The target is an HNH endonuclease signature motif containing protein from Sporomusa.

Target sequence: MMVTPIPKTPRVSDRKTFERCKSETCEVDGSPTYGIGPHHIITRGASGPDIPENLIQLCWTCHYVKIPAGKYSQDFLFGVVGRRLRKSGEECRKAVRRAMGYAVT

Starting binder sequence: QKIDFDPKEFEKAVQDGDEEELMKLVQPALKNASADDIEAFWNSLLKTLGPINALIVGDFMIKVVKKKFGSQ

Co-folded model of the target and the binder:
Amino acid sequence: MMVTPIPKTPRVSDRKTFERCKSETCEVDGSPTYGIGPHHIITRGASGPDIPENLIQLCWTCHYVKIPAGKYSQDFLFGVVGRRLRKSGEECRKAVRRAMGYAVT
Amino acid sequence: QKIDFDPKEFEKAVQDGDEEELMKLVQPALKNASADDIEAFWNSLLKTLGPINALIVGDFMIKVVKKKFGSQ
């Protein structure tokens, strides 16, 4: 049985996409972002990809206080991104899982 | 709960690039702070230091907030 680390698929890294997802206003509450970068809904530490479905522009307090305090579920955040991309939050999650190398239906 | 702080101490530490001092200022300020207290503190930093300096302080605040609420 392999209890050692599962071989990791390289994280999808795409600086151009990351920069394109920056916005001057928070996608949740409309507050100014002051140029901070978008939040990865599936985090980089969990191999979250640099694709639009995984990147949500937040203000400082949403990004660094409310997310860690558990105020927003992943489903909520994918739903917000889905509004921008004109797809459901579930389709956003599926795209992220596909980019991470998982099978999706 | 309002977090009392001296903006000149933060401004000086930012200007000096004194990372040790910034962490020493941030940790006690956030020690017993709720999420709402931290948001109010952030807004006060924006108002008193301006966005450039507030973002620099914010980088050190992020480290403390992650420990308080845990990484997911």

All structures and mutational effects described here come from computation rather than experiment.

Introducing W42M+P51Y+L55W into the binder is predicted to lower binding sharply. In the starting design, W42 rests against target W60 and T61, P51 meets target Y34, and L55 grazes target Y34, I36 and W60. The mutant cannot be placed reliably on the target, perhaps because it removes one aromatic contact while crowding two new aromatics in nearby.

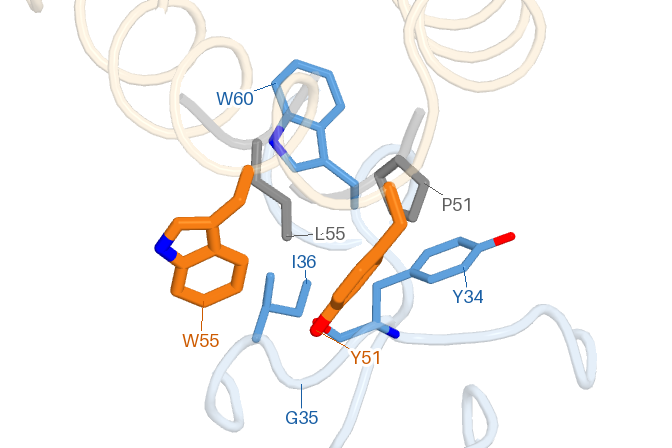
Binder L55W and P51Y overlaid on the earlier pose near target Y34, I36 and W60, with old side chains gray, new ones orange and target residues blue. Each close-up shows one of several predicted models, with close polar atoms joined by dashes; a bond that most other predictions lack is treated as absent in the text.

Consider E39D+W42F. Relative to the running best, still the starting design, predicted affinity is greatly lowered, and no dependable complex emerges. Both mutations shrink helix 3 side chains that touch the target, E39 at T61 and V65 and W42 at W60 and T61. Either could be responsible.

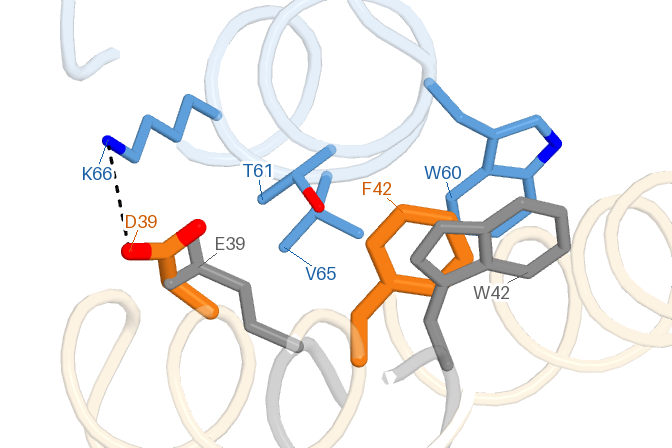
E39D and W42F beside target W60, T61, V65 and K66.

The computed verdict on M61L+I62R is detrimental. On helix 4, L61 keeps the methionine's contact with target W60, whereas R62 retains only target Y64 of the isoleucine's two partners, W60 and Y64. Binder L55 gains contact with target Y34, and the binder's G58 backbone hydrogen-bonds to W60, but these gains apparently cannot offset placing a charge beside aromatic rings.

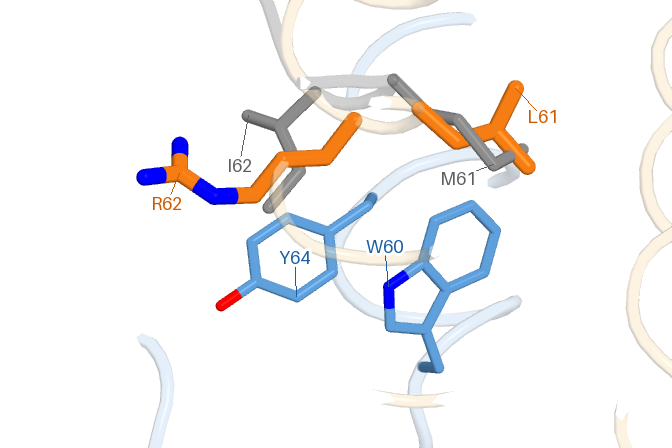
I62R and M61L beside target W60 and Y64.

Taken as a whole, the W42S+F69M mutant may well bind far less tightly than the running best, and its modelled position is uncertain. It gives up two rings, one against target W60 and T61, the other against target P68 and A69. Serine in particular offers little nonpolar surface to replace a tryptophan.

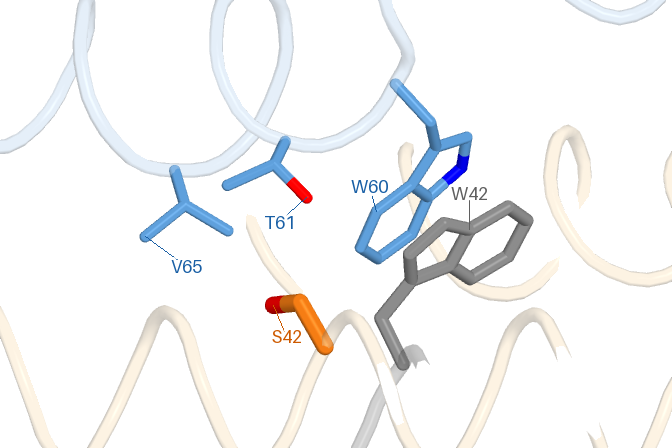
W42S beside target W60, T61 and V65.

Following E39K+L46F+G70T, the binder is expected to bind much less tightly, with no trustworthy arrangement on the target. G70 is a loop residue without a steady contact, but L46 touches target Y34. The charge reversal at 39 is also suspect, since it puts a lysine near target K66.

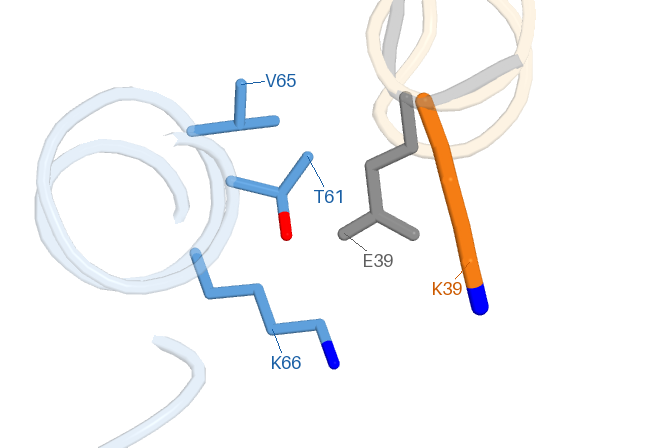
E39K overlaid on the earlier pose near target T61, V65 and K66.

As for M61L+F69Y, the pair weakens predicted affinity. L61 still touches target W60, and Y69 still touches target P68 and A69. The contacts therefore leave the loss unexplained, though the tyrosine hydroxyl may be unwelcome on this nonpolar patch.

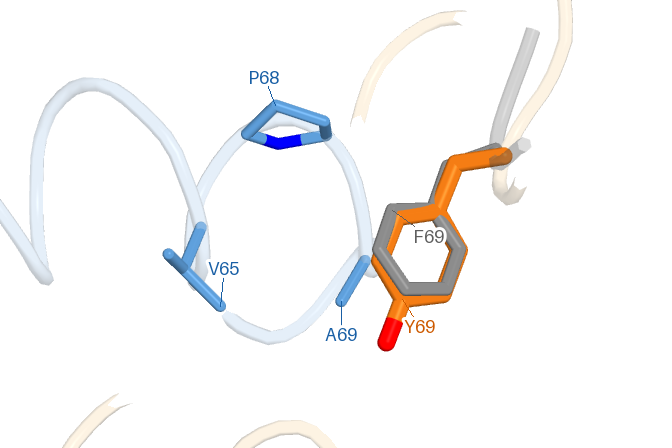
F69Y beside target V65, P68 and A69.

Introducing E19K+K66R is predicted to raise binding, and this mutant becomes the running best. Neither binder position, on helices 2 and 4 respectively, touches the target steadily before or after, so any benefit is presumably indirect. In the new model, binder E39 forms a salt bridge with target K66.

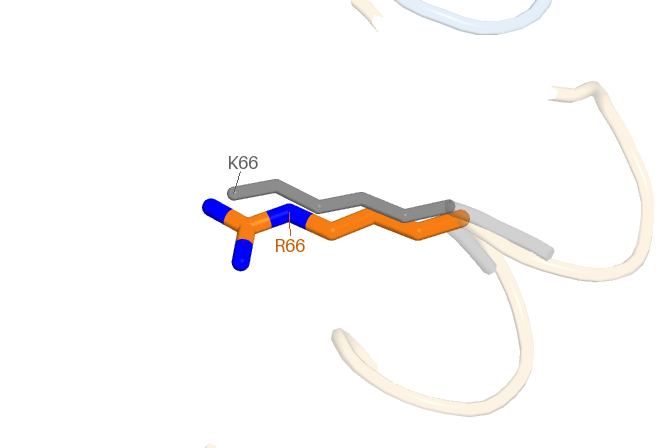
Binder K66R, with no target residue close enough to draw.

Consider E39A+W42F. Modelled affinity falls far below that of the running best, and the binding geometry is unresolved. Alanine cannot form the salt bridge to target K66, and phenylalanine offers a smaller ring to target W60 and T61. Again the two positions change together, so their effects cannot be separated.

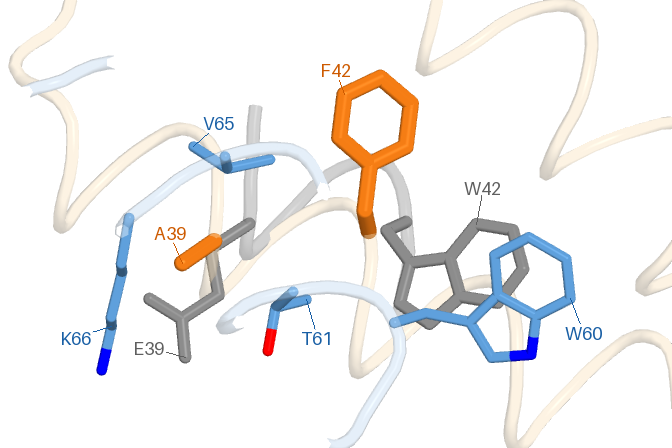
E39A and W42F beside target W60, T61, V65 and K66.

For P51M+I62T, the computed verdict is strongly detrimental. M51 still meets target Y34, and T62 still meets target W60 and Y64, so no lost partner explains it. Threonine may be too small and polar for those rings, or helix 4 may depend on the rigidity of proline.

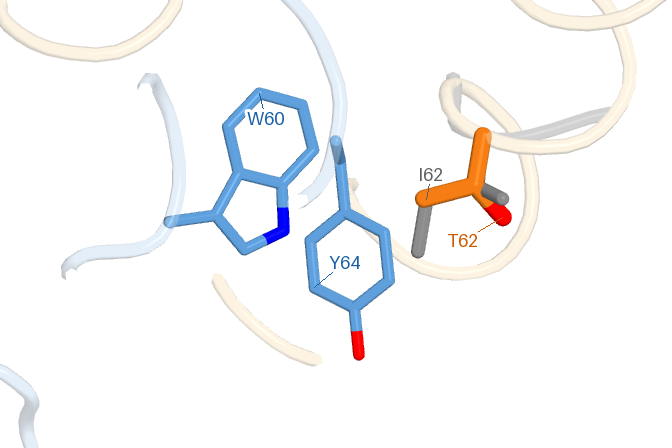
I62T beside target W60 and Y64.

The E39A+L55A mutant may well bind far more weakly than the running best, according to the model. A39 keeps its contact with target T61 but loses the salt bridge to target K66, while A55 loses the leucine's light touch on target Y34, I36 and W60. Both side chains seem too short to do their predecessors' work.

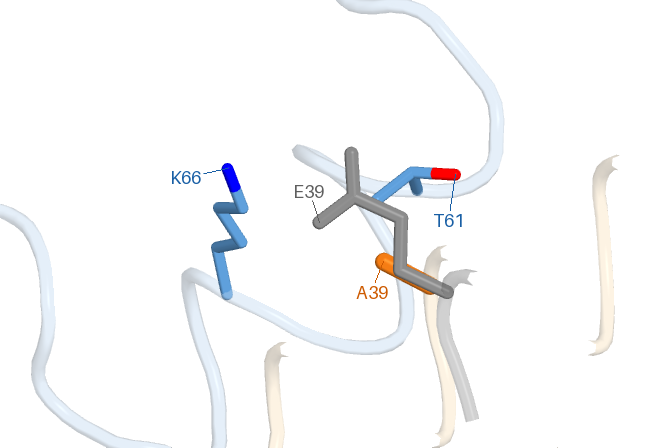
E39A beside target T61 and K66.

Following E39R+L55K, predicted binding is much weaker, and the binder finds no reliable placement. Arginine replaces the acidic partner of target K66 with a like charge, and lysine brings a charge to the hydrophobic group of target Y34, I36 and W60. Both are plausible liabilities.

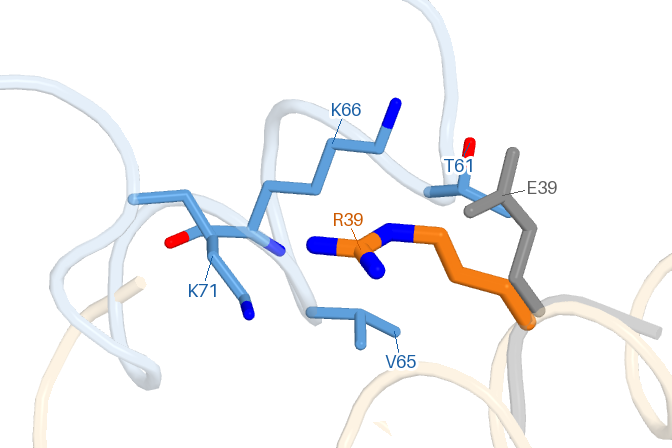
E39R overlaid on the earlier pose near target T61, V65, K66 and K71.

The combination A35L+L46A+Q72K greatly weakens predicted affinity and leaves the complex ill defined. Binder A35, on helix 3, only brushes target V65, A69 and K71, and there may be no room for leucine. Shortening L46 probably sacrifices its contact with target Y34, while the terminal Q72 has no steady contact to lose.

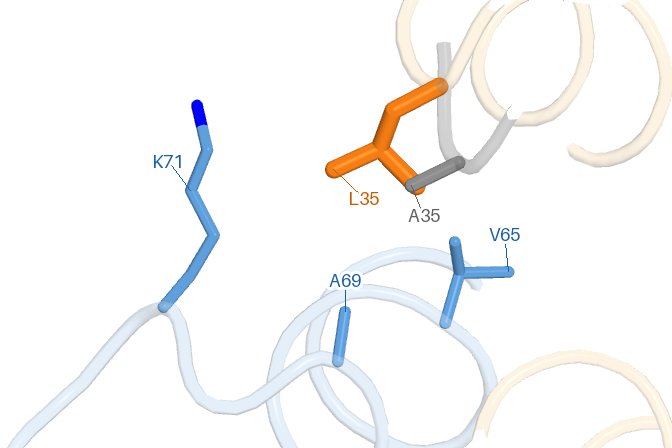
A35L beside target V65, A69 and K71.

Introducing Q15D+W42F+T48L is predicted to raise binding, and all three mutations join the running best. F42 preserves the contacts with target W60 and T61, while positions 15 and 48 make no steady contact. Binder E39 now also lies against target V65 and K66, and L55 settles against target W60. No single mutation can claim the gain, but phenylalanine is evidently tolerated here, which shifts suspicion for the earlier W42F losses toward the accompanying changes at E39.

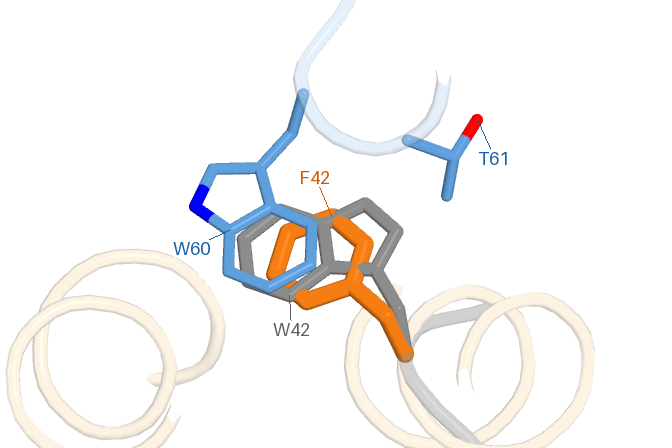
W42F beside target W60 and T61.

Consider E39D+G70L. Predicted affinity is lowered severely, and the model cannot settle on a complex. Aspartate keeps the negative charge but is one methylene shorter, perhaps too short to span target T61, V65 and K66. Leucine also adds bulk where the loop glycine just skims target P68.

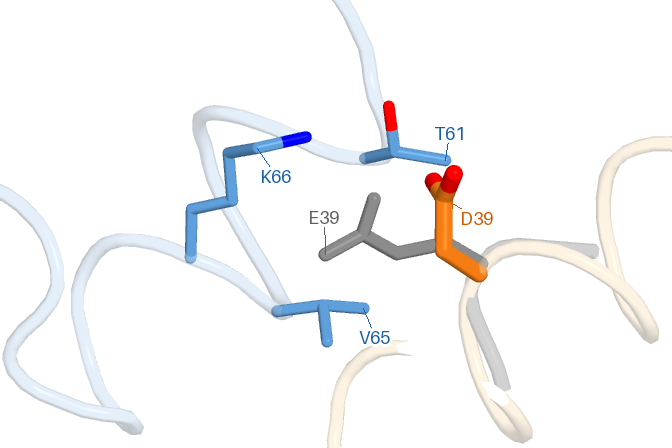
E39D overlaid on the earlier pose near target T61, V65 and K66.

The computed verdict on E39K+V65L+F69Y is heavily detrimental, with no credible bound arrangement. Binder V65 lightly touches target Y64, V65 and P68, and F69 covers target P68 and A69. The mutations there are modest, so reversing the charge opposite target K66 is the likeliest cause.

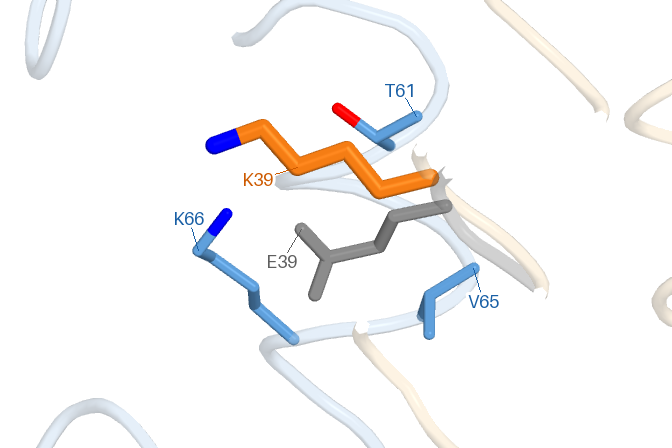
E39K overlaid on the earlier pose near target T61, V65 and K66.

Taken together, A35S+F42V+L55V may well leave predicted binding far weaker, and the binder's position is in doubt. F42 and L55 both touch target W60, and valine shortens each while being less suited to a helix. Serine adds a hydroxyl near the nonpolar target V65 and A69.

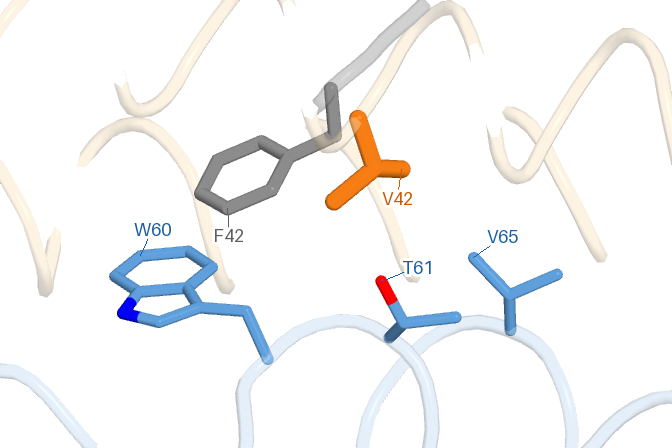
F42V beside target W60, T61 and V65.

Following I52K+V65I, the binder is expected to bind more tightly, and this mutant becomes the running best. Position 52 has no steady contact in either form. Binder V65 only grazes target Y64, V65 and P68, whereas I65 sits firmly against target W60 and P68. The extra carbon plausibly fills a gap, although I52K may contribute too.

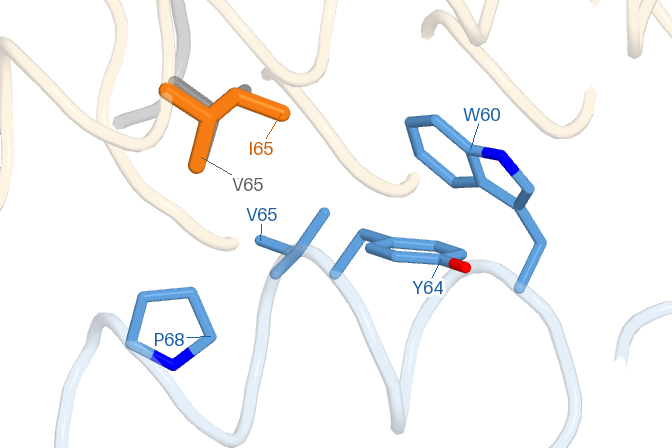
Binder V65I beside target W60, Y64, V65 and P68.

As for E39R+F69L, the pair weakens predicted affinity drastically and yields no dependable structure for the complex. It removes the acid that pairs with target K66 and the ring that covers target P68 and A69, probably loosening two parts of the interface at once.

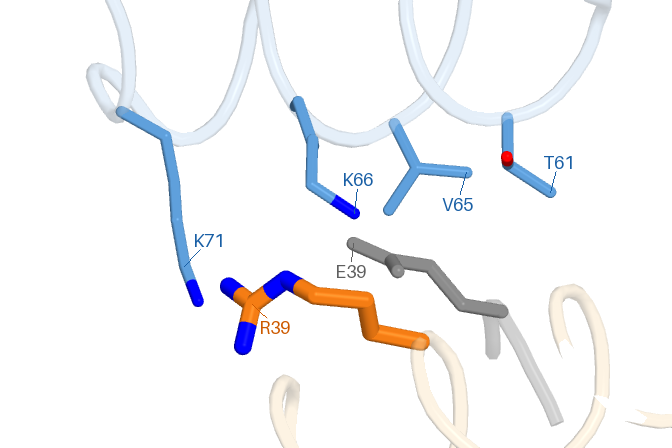
E39R overlaid on the earlier pose near target T61, V65, K66 and K71.

Introducing A35M+I65Y is predicted to lower binding steeply, again without a reliable placement. Tyrosine may overfill the space that isoleucine occupies against target W60 and P68, and methionine may crowd target V65 and A69.

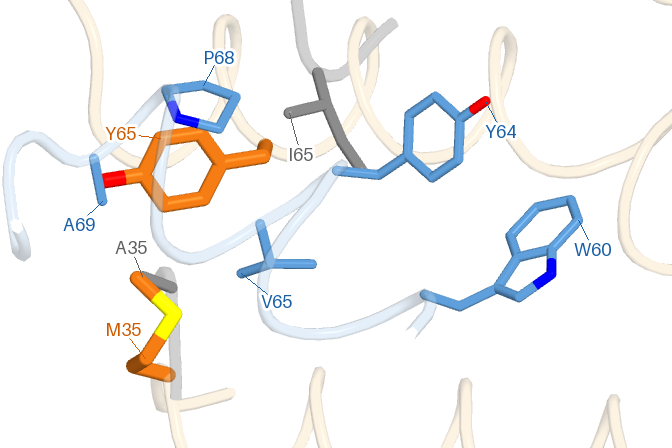
I65Y and A35M beside target W60, Y64, V65, P68 and A69.

The best design overall carries Q15D+E19K+W42F+T48L+I52K+V65I+K66R. It is predicted to bind far better than the starting design, with a confidently modelled interface.

Final binder sequence: QKIDFDPKEFEKAVDDGDKEELMKLVQPALKNASADDIEAFFNSLLKLLGPKNALIVGDFMIKVIRKKFGSQ

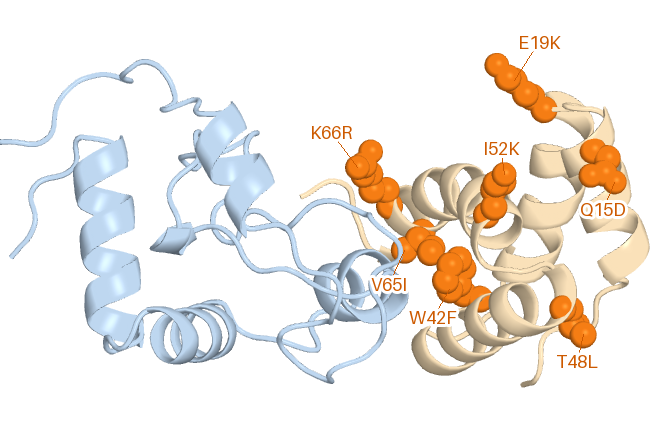
The final complex, with the target pale blue, the binder pale orange and side chains that differ from the start as orange spheres.

Against this target, the predictions favor a closely fitted hydrophobic face on binder helices 3 and 4. Target W60 is its center, met by an aromatic at binder position 42 (phenylalanine or tryptophan) and by the nonpolar L55, M61, I62 and I65. Binder I62 also reaches target Y64, and I65 reaches target P68. Around this core, binder L46 and P51 meet target Y34, I38 meets target V65, and F69 covers target P68 and A69. The key charged position is binder 39, where glutamate has both the length and the charge to lie along target T61 and V65 and pair with target K66. Every mutant that replaces it fares far worse.

The predictions disfavor shortening or reversing that acid, putting charged or small side chains against target W60, replacing F69, and adding large side chains at binder positions 35, 55 or 65. Because every mutant carries several mutations, these preferences are inferred from recurring patterns rather than established one residue at a time.